# Designing a minibinder for an MGMT family protein

The target is an MGMT family protein from Actinomycetes.

Target sequence: MPDAAAELTIERVLCAVECIPIGRVVSYGDLAELVGTSARRVGAIMASAGPGVPWWRVVNASGRLPGHLVAEASRRWADEGTPAVDGRCVMSQARADLPRLAADHEARLAEWASPARDLTSSAVQ

Starting binder: NLSEFDRRYLRGKRLKELRKAFLPVYVAFSALAKEARNGSPEIREAVERAAPYFEAIKKELSKPV

This is the structural model for those sequences.
Amino acid sequence: MPDAAAELTIERVLCAVECIPIGRVVSYGDLAELVGTSARRVGAIMASAGPGVPWWRVVNASGRLPGHLVAEASRRWADEGTPAVDGRCVMSQARADLPRLAADHEARLAEWASPARDLTSSAVQ
Amino acid sequence: NLSEFDRRYLRGKRLKELRKAFLPVYVAFSALAKEARNGSPEIREAVERAAPYFEAIKKELSKPV
């Protein structure tokens, strides 16, 4: 049977990243818990498919990104007012409100996963 | 004039939008294909003809940015 589970996990992770507010960050572990996958899997997804979302808002538990991304991420953090020092987010100040992120993520996924557009209401009902 | 980060962002965003549009259709197709096992030969043949195209699109959308 055809299986889209890996692709669906990718989109769930990227959707959650799109929900992170300007000036806030989350850890790979935070996203892993939210989506129901591993932090390692989230890291791999961000490395391969992350360029199209606010990837600088996803950091490790200590507030860091891989070295080759630090310069660009630091510029984005400065632009957004994200608390950061010497290439590292200050997680105690910068971390997003996780319950609110979870709610926004769930709402966005429900919208995306809806089996039908409202066209059924105009065509049948 | 675009930086490498900008080019990857545009490509990644395009792929994300395509995956968002495609995956619900792929999941729906998979469900219909399962039900078609009990369908007429014509229905089974139609599903078999369509399936390779769905798999090819899924494969393309899964490539790294």

All structures and binding effects here are computed estimates, and none has been tested experimentally.

## The binder's first helix and the target's Pro51 patch

The first design changes the starting binder, our initial template, with p.Arg8Trp. Binding-wise, the variant is predicted to be impaired. Arg8 rests against the target's Pro51, but with tryptophan the complex has no reliable pose. A rigid double ring may fit poorly where a flexible chain lay.

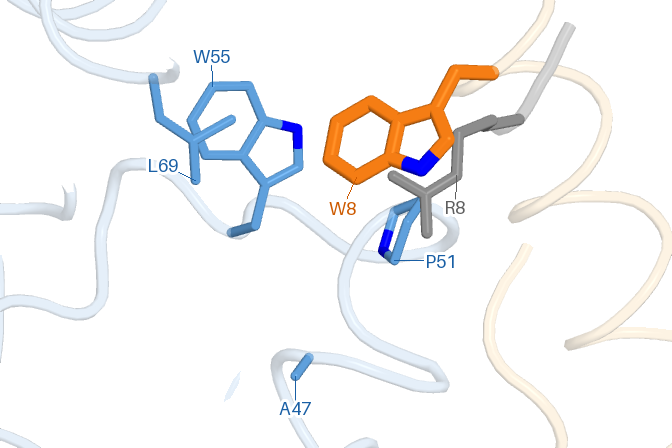
p.Arg8Trp near the target's Pro51 and Trp55, with the old side chain gray, the new one orange and target residues blue. Each close-up shows one of several predicted models, with close polar atoms joined by dashes; the text goes by what most predictions agree on, which may be fewer bonds.

On this prediction, p.Tyr9Leu would make binding weaker. The binder's Tyr9 lies against the target's Gly52 and Val53, while the leucine variant cannot be placed with confidence. Glycine leaves backbone exposed, which a flat ring probably covers better than a branched chain.

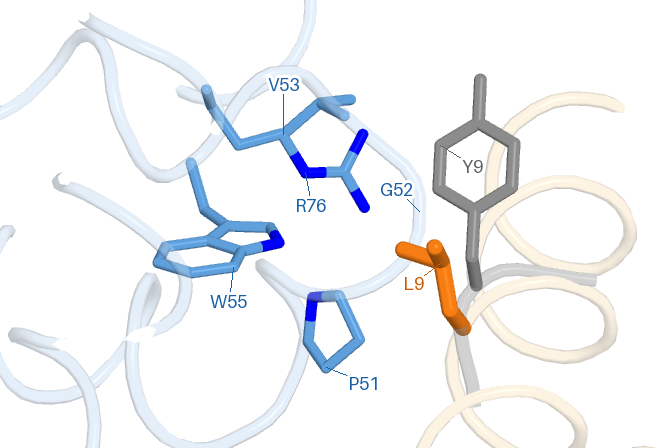
p.Tyr9Leu laid onto the template's pose, near the target's Gly52 and Val53.

## The target's N-terminus and first helix

Here's my read on p.Ser30Leu: probably a gain in predicted affinity. Serine only grazes the target's Met1 and Pro2, whereas leucine settles against Pro2 and Asp3, plausibly burying more nonpolar surface. An unfavorable pairing of the binder's Glu17 with the target's Glu18 also disappears. This design becomes the template.

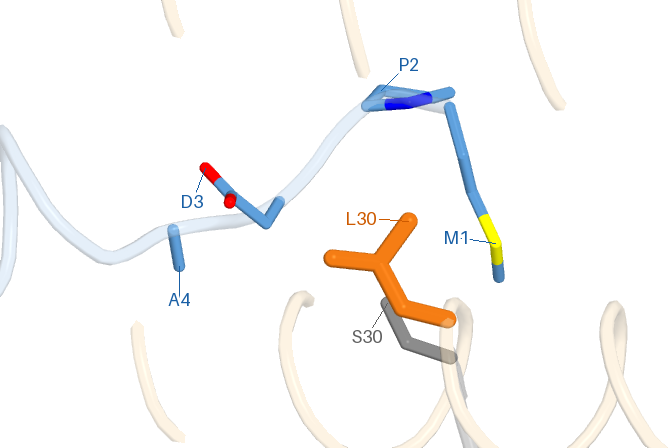
p.Ser30Leu beside the target's Met1, Pro2, Asp3 and Ala4.

Modeled binding to the target after p.Ser62Trp: improved, tentatively. On the binder's second helix, Ser62 hardly reaches the target's Glu7. Tryptophan spreads across Glu7, Ile10 and Glu11 and hydrogen-bonds to Glu11, so both its broad face and its ring NH seem useful. Although the binder's Lys20 loses a backbone hydrogen bond to the target's Trp112, the change joins the template.

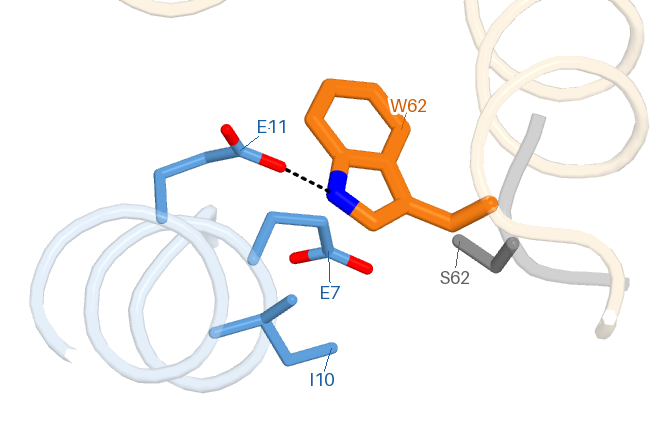
p.Ser62Trp with the target's Glu7, Ile10 and Glu11.

Binding-wise, the p.Leu30Phe variant is expected to be impaired. Phenylalanine keeps leucine's contact with the target's Pro2 but loses Asp3, even as the binder's Lys58 gains a hydrogen bond to the Asp3 backbone. Shape seems to matter more than bulk here, and Leu30 stays.

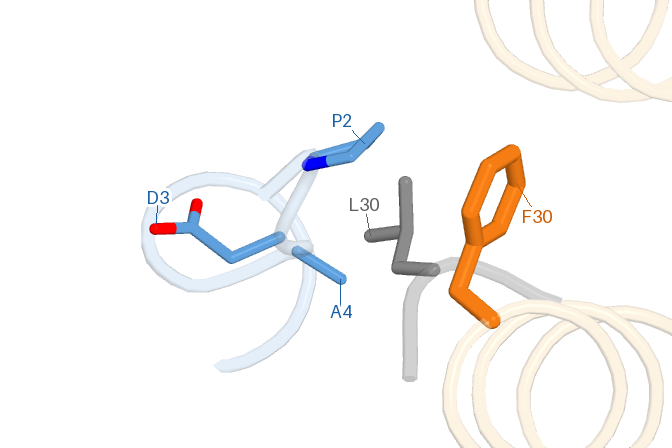
p.Leu30Phe next to the target's Pro2, Asp3 and Ala4.

## Facing the target's Glu11 and Glu18

On this prediction, p.Lys16Pro would make binding much weaker. The binder's Lys16 forms salt bridges with the target's Glu11 and Glu18 and leans on Leu14 and Val53. With proline, no dependable pose emerges. It cannot donate hydrogen bonds to either glutamate, and it probably distorts the binder's first helix too.

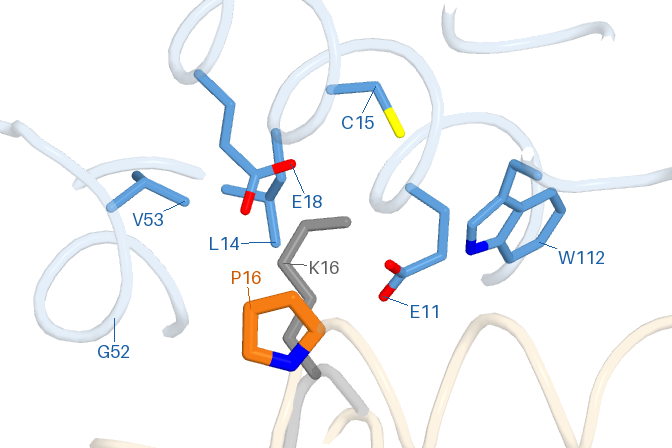
p.Lys16Pro laid onto the template's pose, near the target's Glu11, Leu14, Glu18 and Val53.

Here's my read on p.Lys16His: probably a large gain in predicted affinity. Histidine replaces both salt bridges with hydrogen bonds to the same glutamates and still touches the target's Leu14. Its compact ring may link the two acids with less flexibility to give up than lysine. The binder's Lys20 also regains its hydrogen bond to the target's Trp112. Like charges now meet at two spots, binder Glu17 with target Glu18 and binder Lys20 with target Arg108, yet this design is the new template.

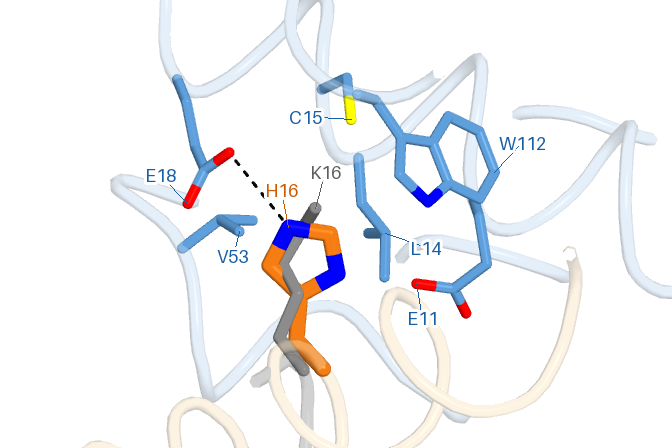
p.Lys16His among the target's Glu11, Leu14 and Glu18.

## Around the target's Pro51 and Gly52, and away from the interface

Modeled binding to the target after p.Arg8Gln: reduced, tentatively. The shorter glutamine only brushes the target's Pro51, and the binder's Tyr9 and Trp62 lose touch with the target's Pro51 and Ile10, respectively. Taken with the tryptophan result, this suggests that position 8 needs both reach and flexibility, so arginine remains.

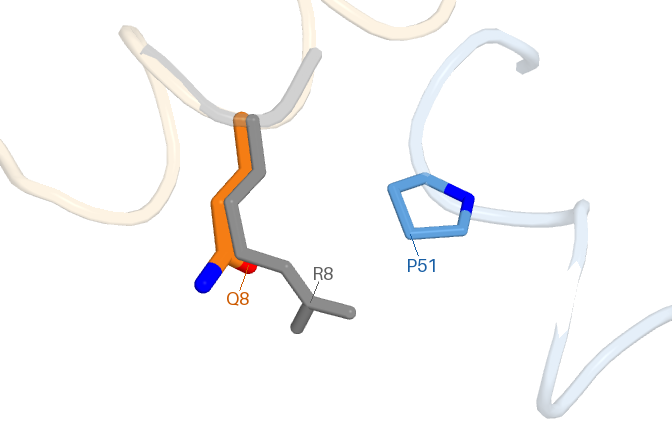
p.Arg8Gln beside the target's Pro51.

Binding-wise, the p.Ile43Val variant is predicted to be essentially unchanged. Neither side chain makes lasting contact with the target from this spot on the binder's second helix, so trimming one carbon has little to act on. The template keeps Ile43.

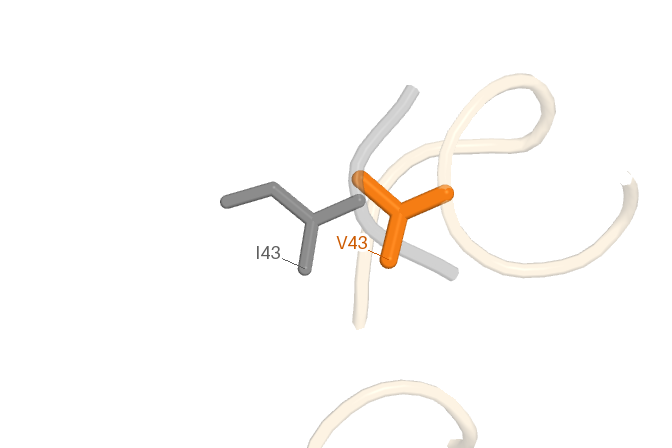
p.Ile43Val, with no target residue close enough to draw.

On this prediction, p.Lys13Gln would leave binding about the same. The template's Lys13 sits against the target's Gly52, which glutamine scarcely reaches, and the binder's Tyr9 slips off the target's Pro51. Those contacts appear to contribute little on their own. The change is not kept.

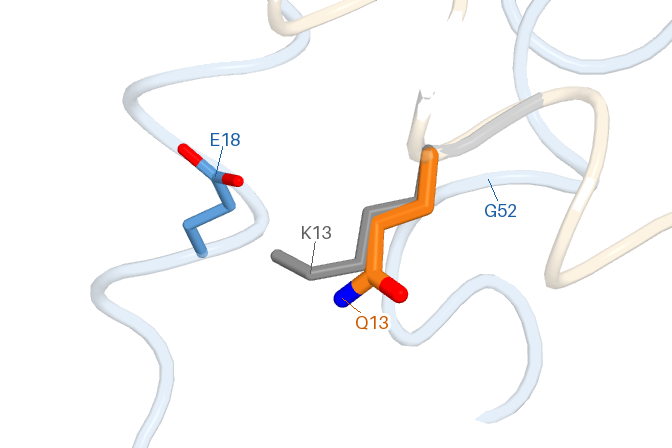
p.Lys13Gln near the target's Glu18 and Gly52.

## The binder's tail and second helix

Here's my read on p.Pro64Asp: probably a loss in predicted affinity. Pro64, in the binder's tail, nestles against the target's Ser48, while aspartate barely meets it. The binder's His16 and Val65 pick up contacts, but its Arg19 loses a salt bridge to the target's Glu11. Proline's rigidity may help hold the tail in place, and it stays.

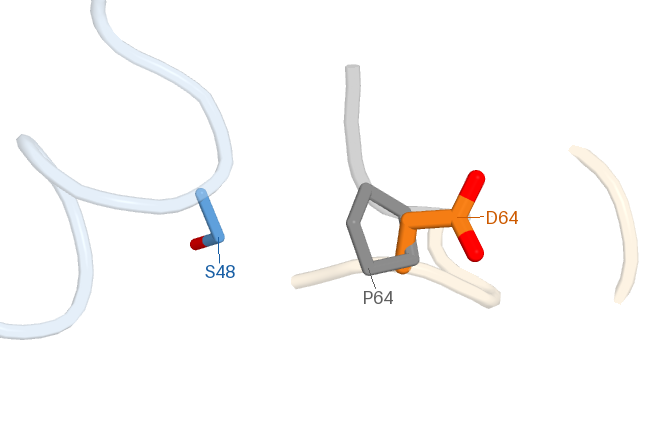
p.Pro64Asp next to the target's Ser48.

Modeled binding to the target after p.Ala56Ser: about unchanged, tentatively. This position on the binder's second helix has no steady target contact with either residue, so the added hydroxyl finds no partner across the interface. The template retains alanine.

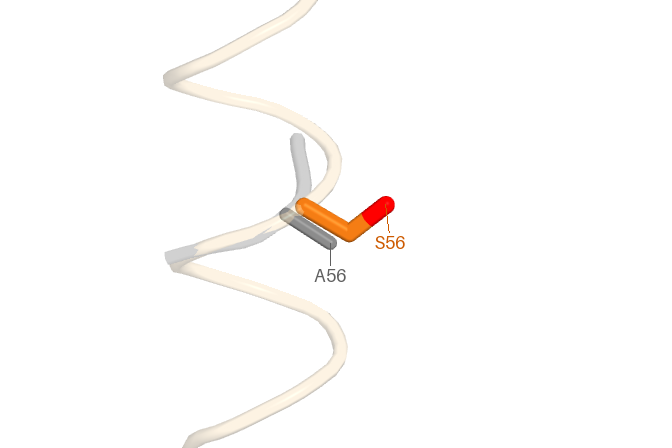
p.Ala56Ser, with no target residue near enough to show.

## The binder's first helix, from Tyr9 to Arg19

Binding-wise, the p.Tyr9Lys variant is predicted to be severely impaired. In the current template, Tyr9 covers the target's Pro51, Gly52, Val53 and Trp56. Lysine, like leucine before it, yields no trustworthy pose. Both remove the aromatic ring, and lysine also brings a charge to a largely nonpolar patch, which may add to the cost.

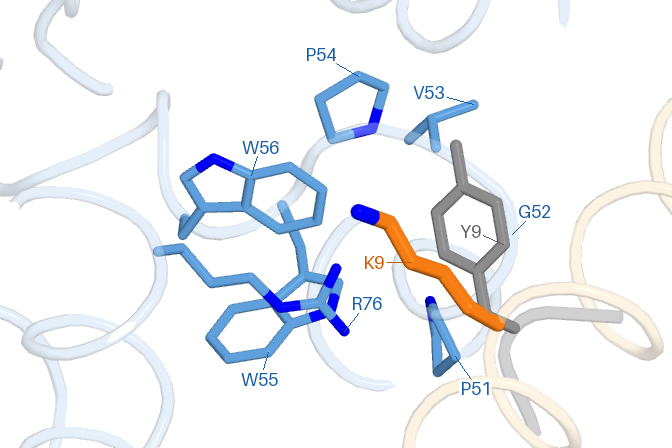
p.Tyr9Lys laid onto the template's pose, near the target's Pro51, Gly52, Val53 and Trp56.

On this prediction, p.His16Arg would make binding weaker. Arginine turns histidine's hydrogen bonds with the target's Glu11 and Glu18 into salt bridges and still touches Leu14, so the contacts alone don't explain the loss. Since lysine also trails histidine, compact fit may count for more here than a full positive charge. His16 stays.

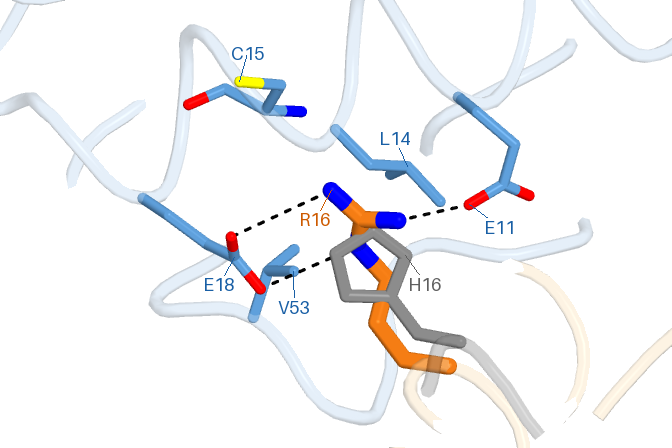
p.His16Arg with the target's Glu11, Leu14 and Glu18.

Here's my read on p.Arg19Gln: probably a large loss in predicted affinity. The binder's Arg19 lies along the target's Glu11 and forms a salt bridge with it. Shorter, neutral glutamine holds no stable contact, and the pose shifts: the binder's Tyr9, Lys13 and Lys20 come away from the target's Pro51, Gly52 and Trp112, respectively. Arg19 looks like an anchor for the whole helix and is retained.

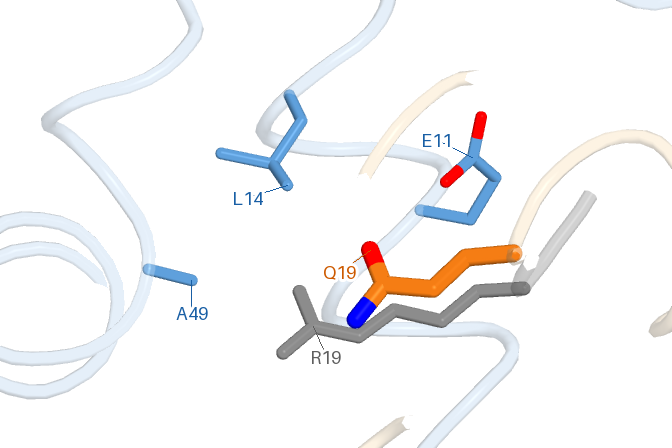
p.Arg19Gln near the target's Glu11, Leu14 and Ala49.

## The binder's C-terminus

Modeled binding to the target after p.Val65Ala: reduced, tentatively. Val65 rests on the target's Pro51 and makes a backbone-to-backbone hydrogen bond with Ser48. Alanine keeps neither, suggesting that valine's side chain holds the backbone in position. The binder's His16 and Pro24 gain contacts, but its Tyr9 and Trp62 each lose one, and the salt bridge from Arg19 to the target's Glu11 breaks. The template keeps valine.

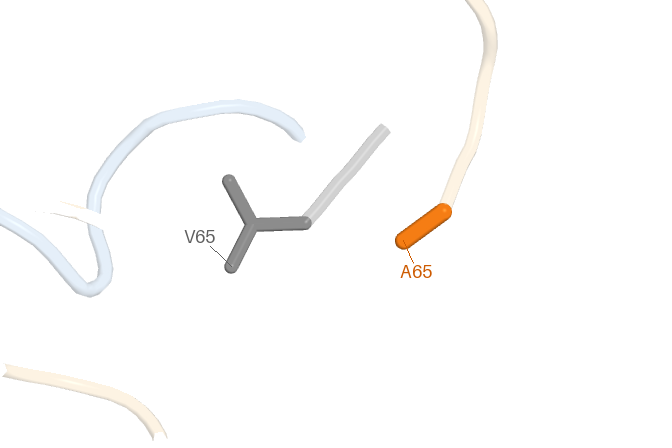
p.Val65Ala, with the old binder laid onto the new pose and no target residue close enough to draw.

## What this target wants

The best design carries p.Lys16His/p.Ser30Leu/p.Ser62Trp. It has a confidently modeled interface and is predicted to bind far better than the starting binder.

Final binder: NLSEFDRRYLRGKRLHELRKAFLPVYVAFLALAKEARNGSPEIREAVERAAPYFEAIKKELWKPV

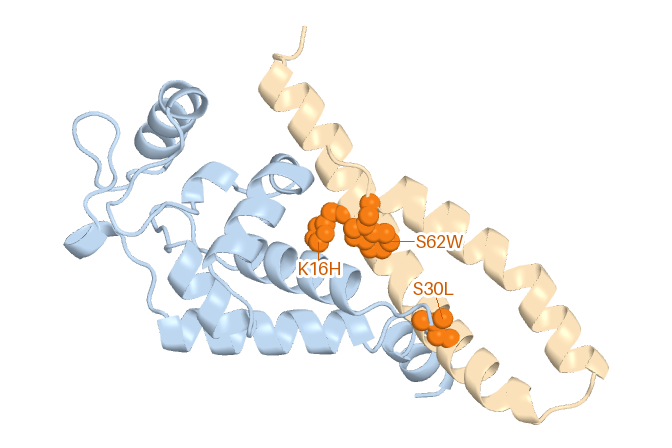
The final complex, with the target pale blue, the binder pale orange and the side chains that differ from the start as orange spheres.

Along the target's acidic first helix, the predictions favor three binder residues converging on Glu11: a compact histidine at 16 that also reaches Glu18, a salt-bridging arginine at 19, and a broad, hydrogen-bonding tryptophan at 62. Against the target's N-terminus, they prefer leucine at binder position 30 to either serine or phenylalanine.

Around the target's Pro51, they favor an aromatic tyrosine at binder position 9 and a long, flexible arginine at 8, with the binder's Pro64 and Val65 holding its tail against the target's Ser48 and Pro51. Binder positions 13, 43 and 56 tolerate the modest changes tried.

The predictions argue against removing the ring at 9, neutralizing 19, swapping 8 for tryptophan or glutamine, or putting aspartate at 64 or alanine at 65. At 16, they strongly disfavor proline and place both lysine and arginine behind histidine, even between two glutamates.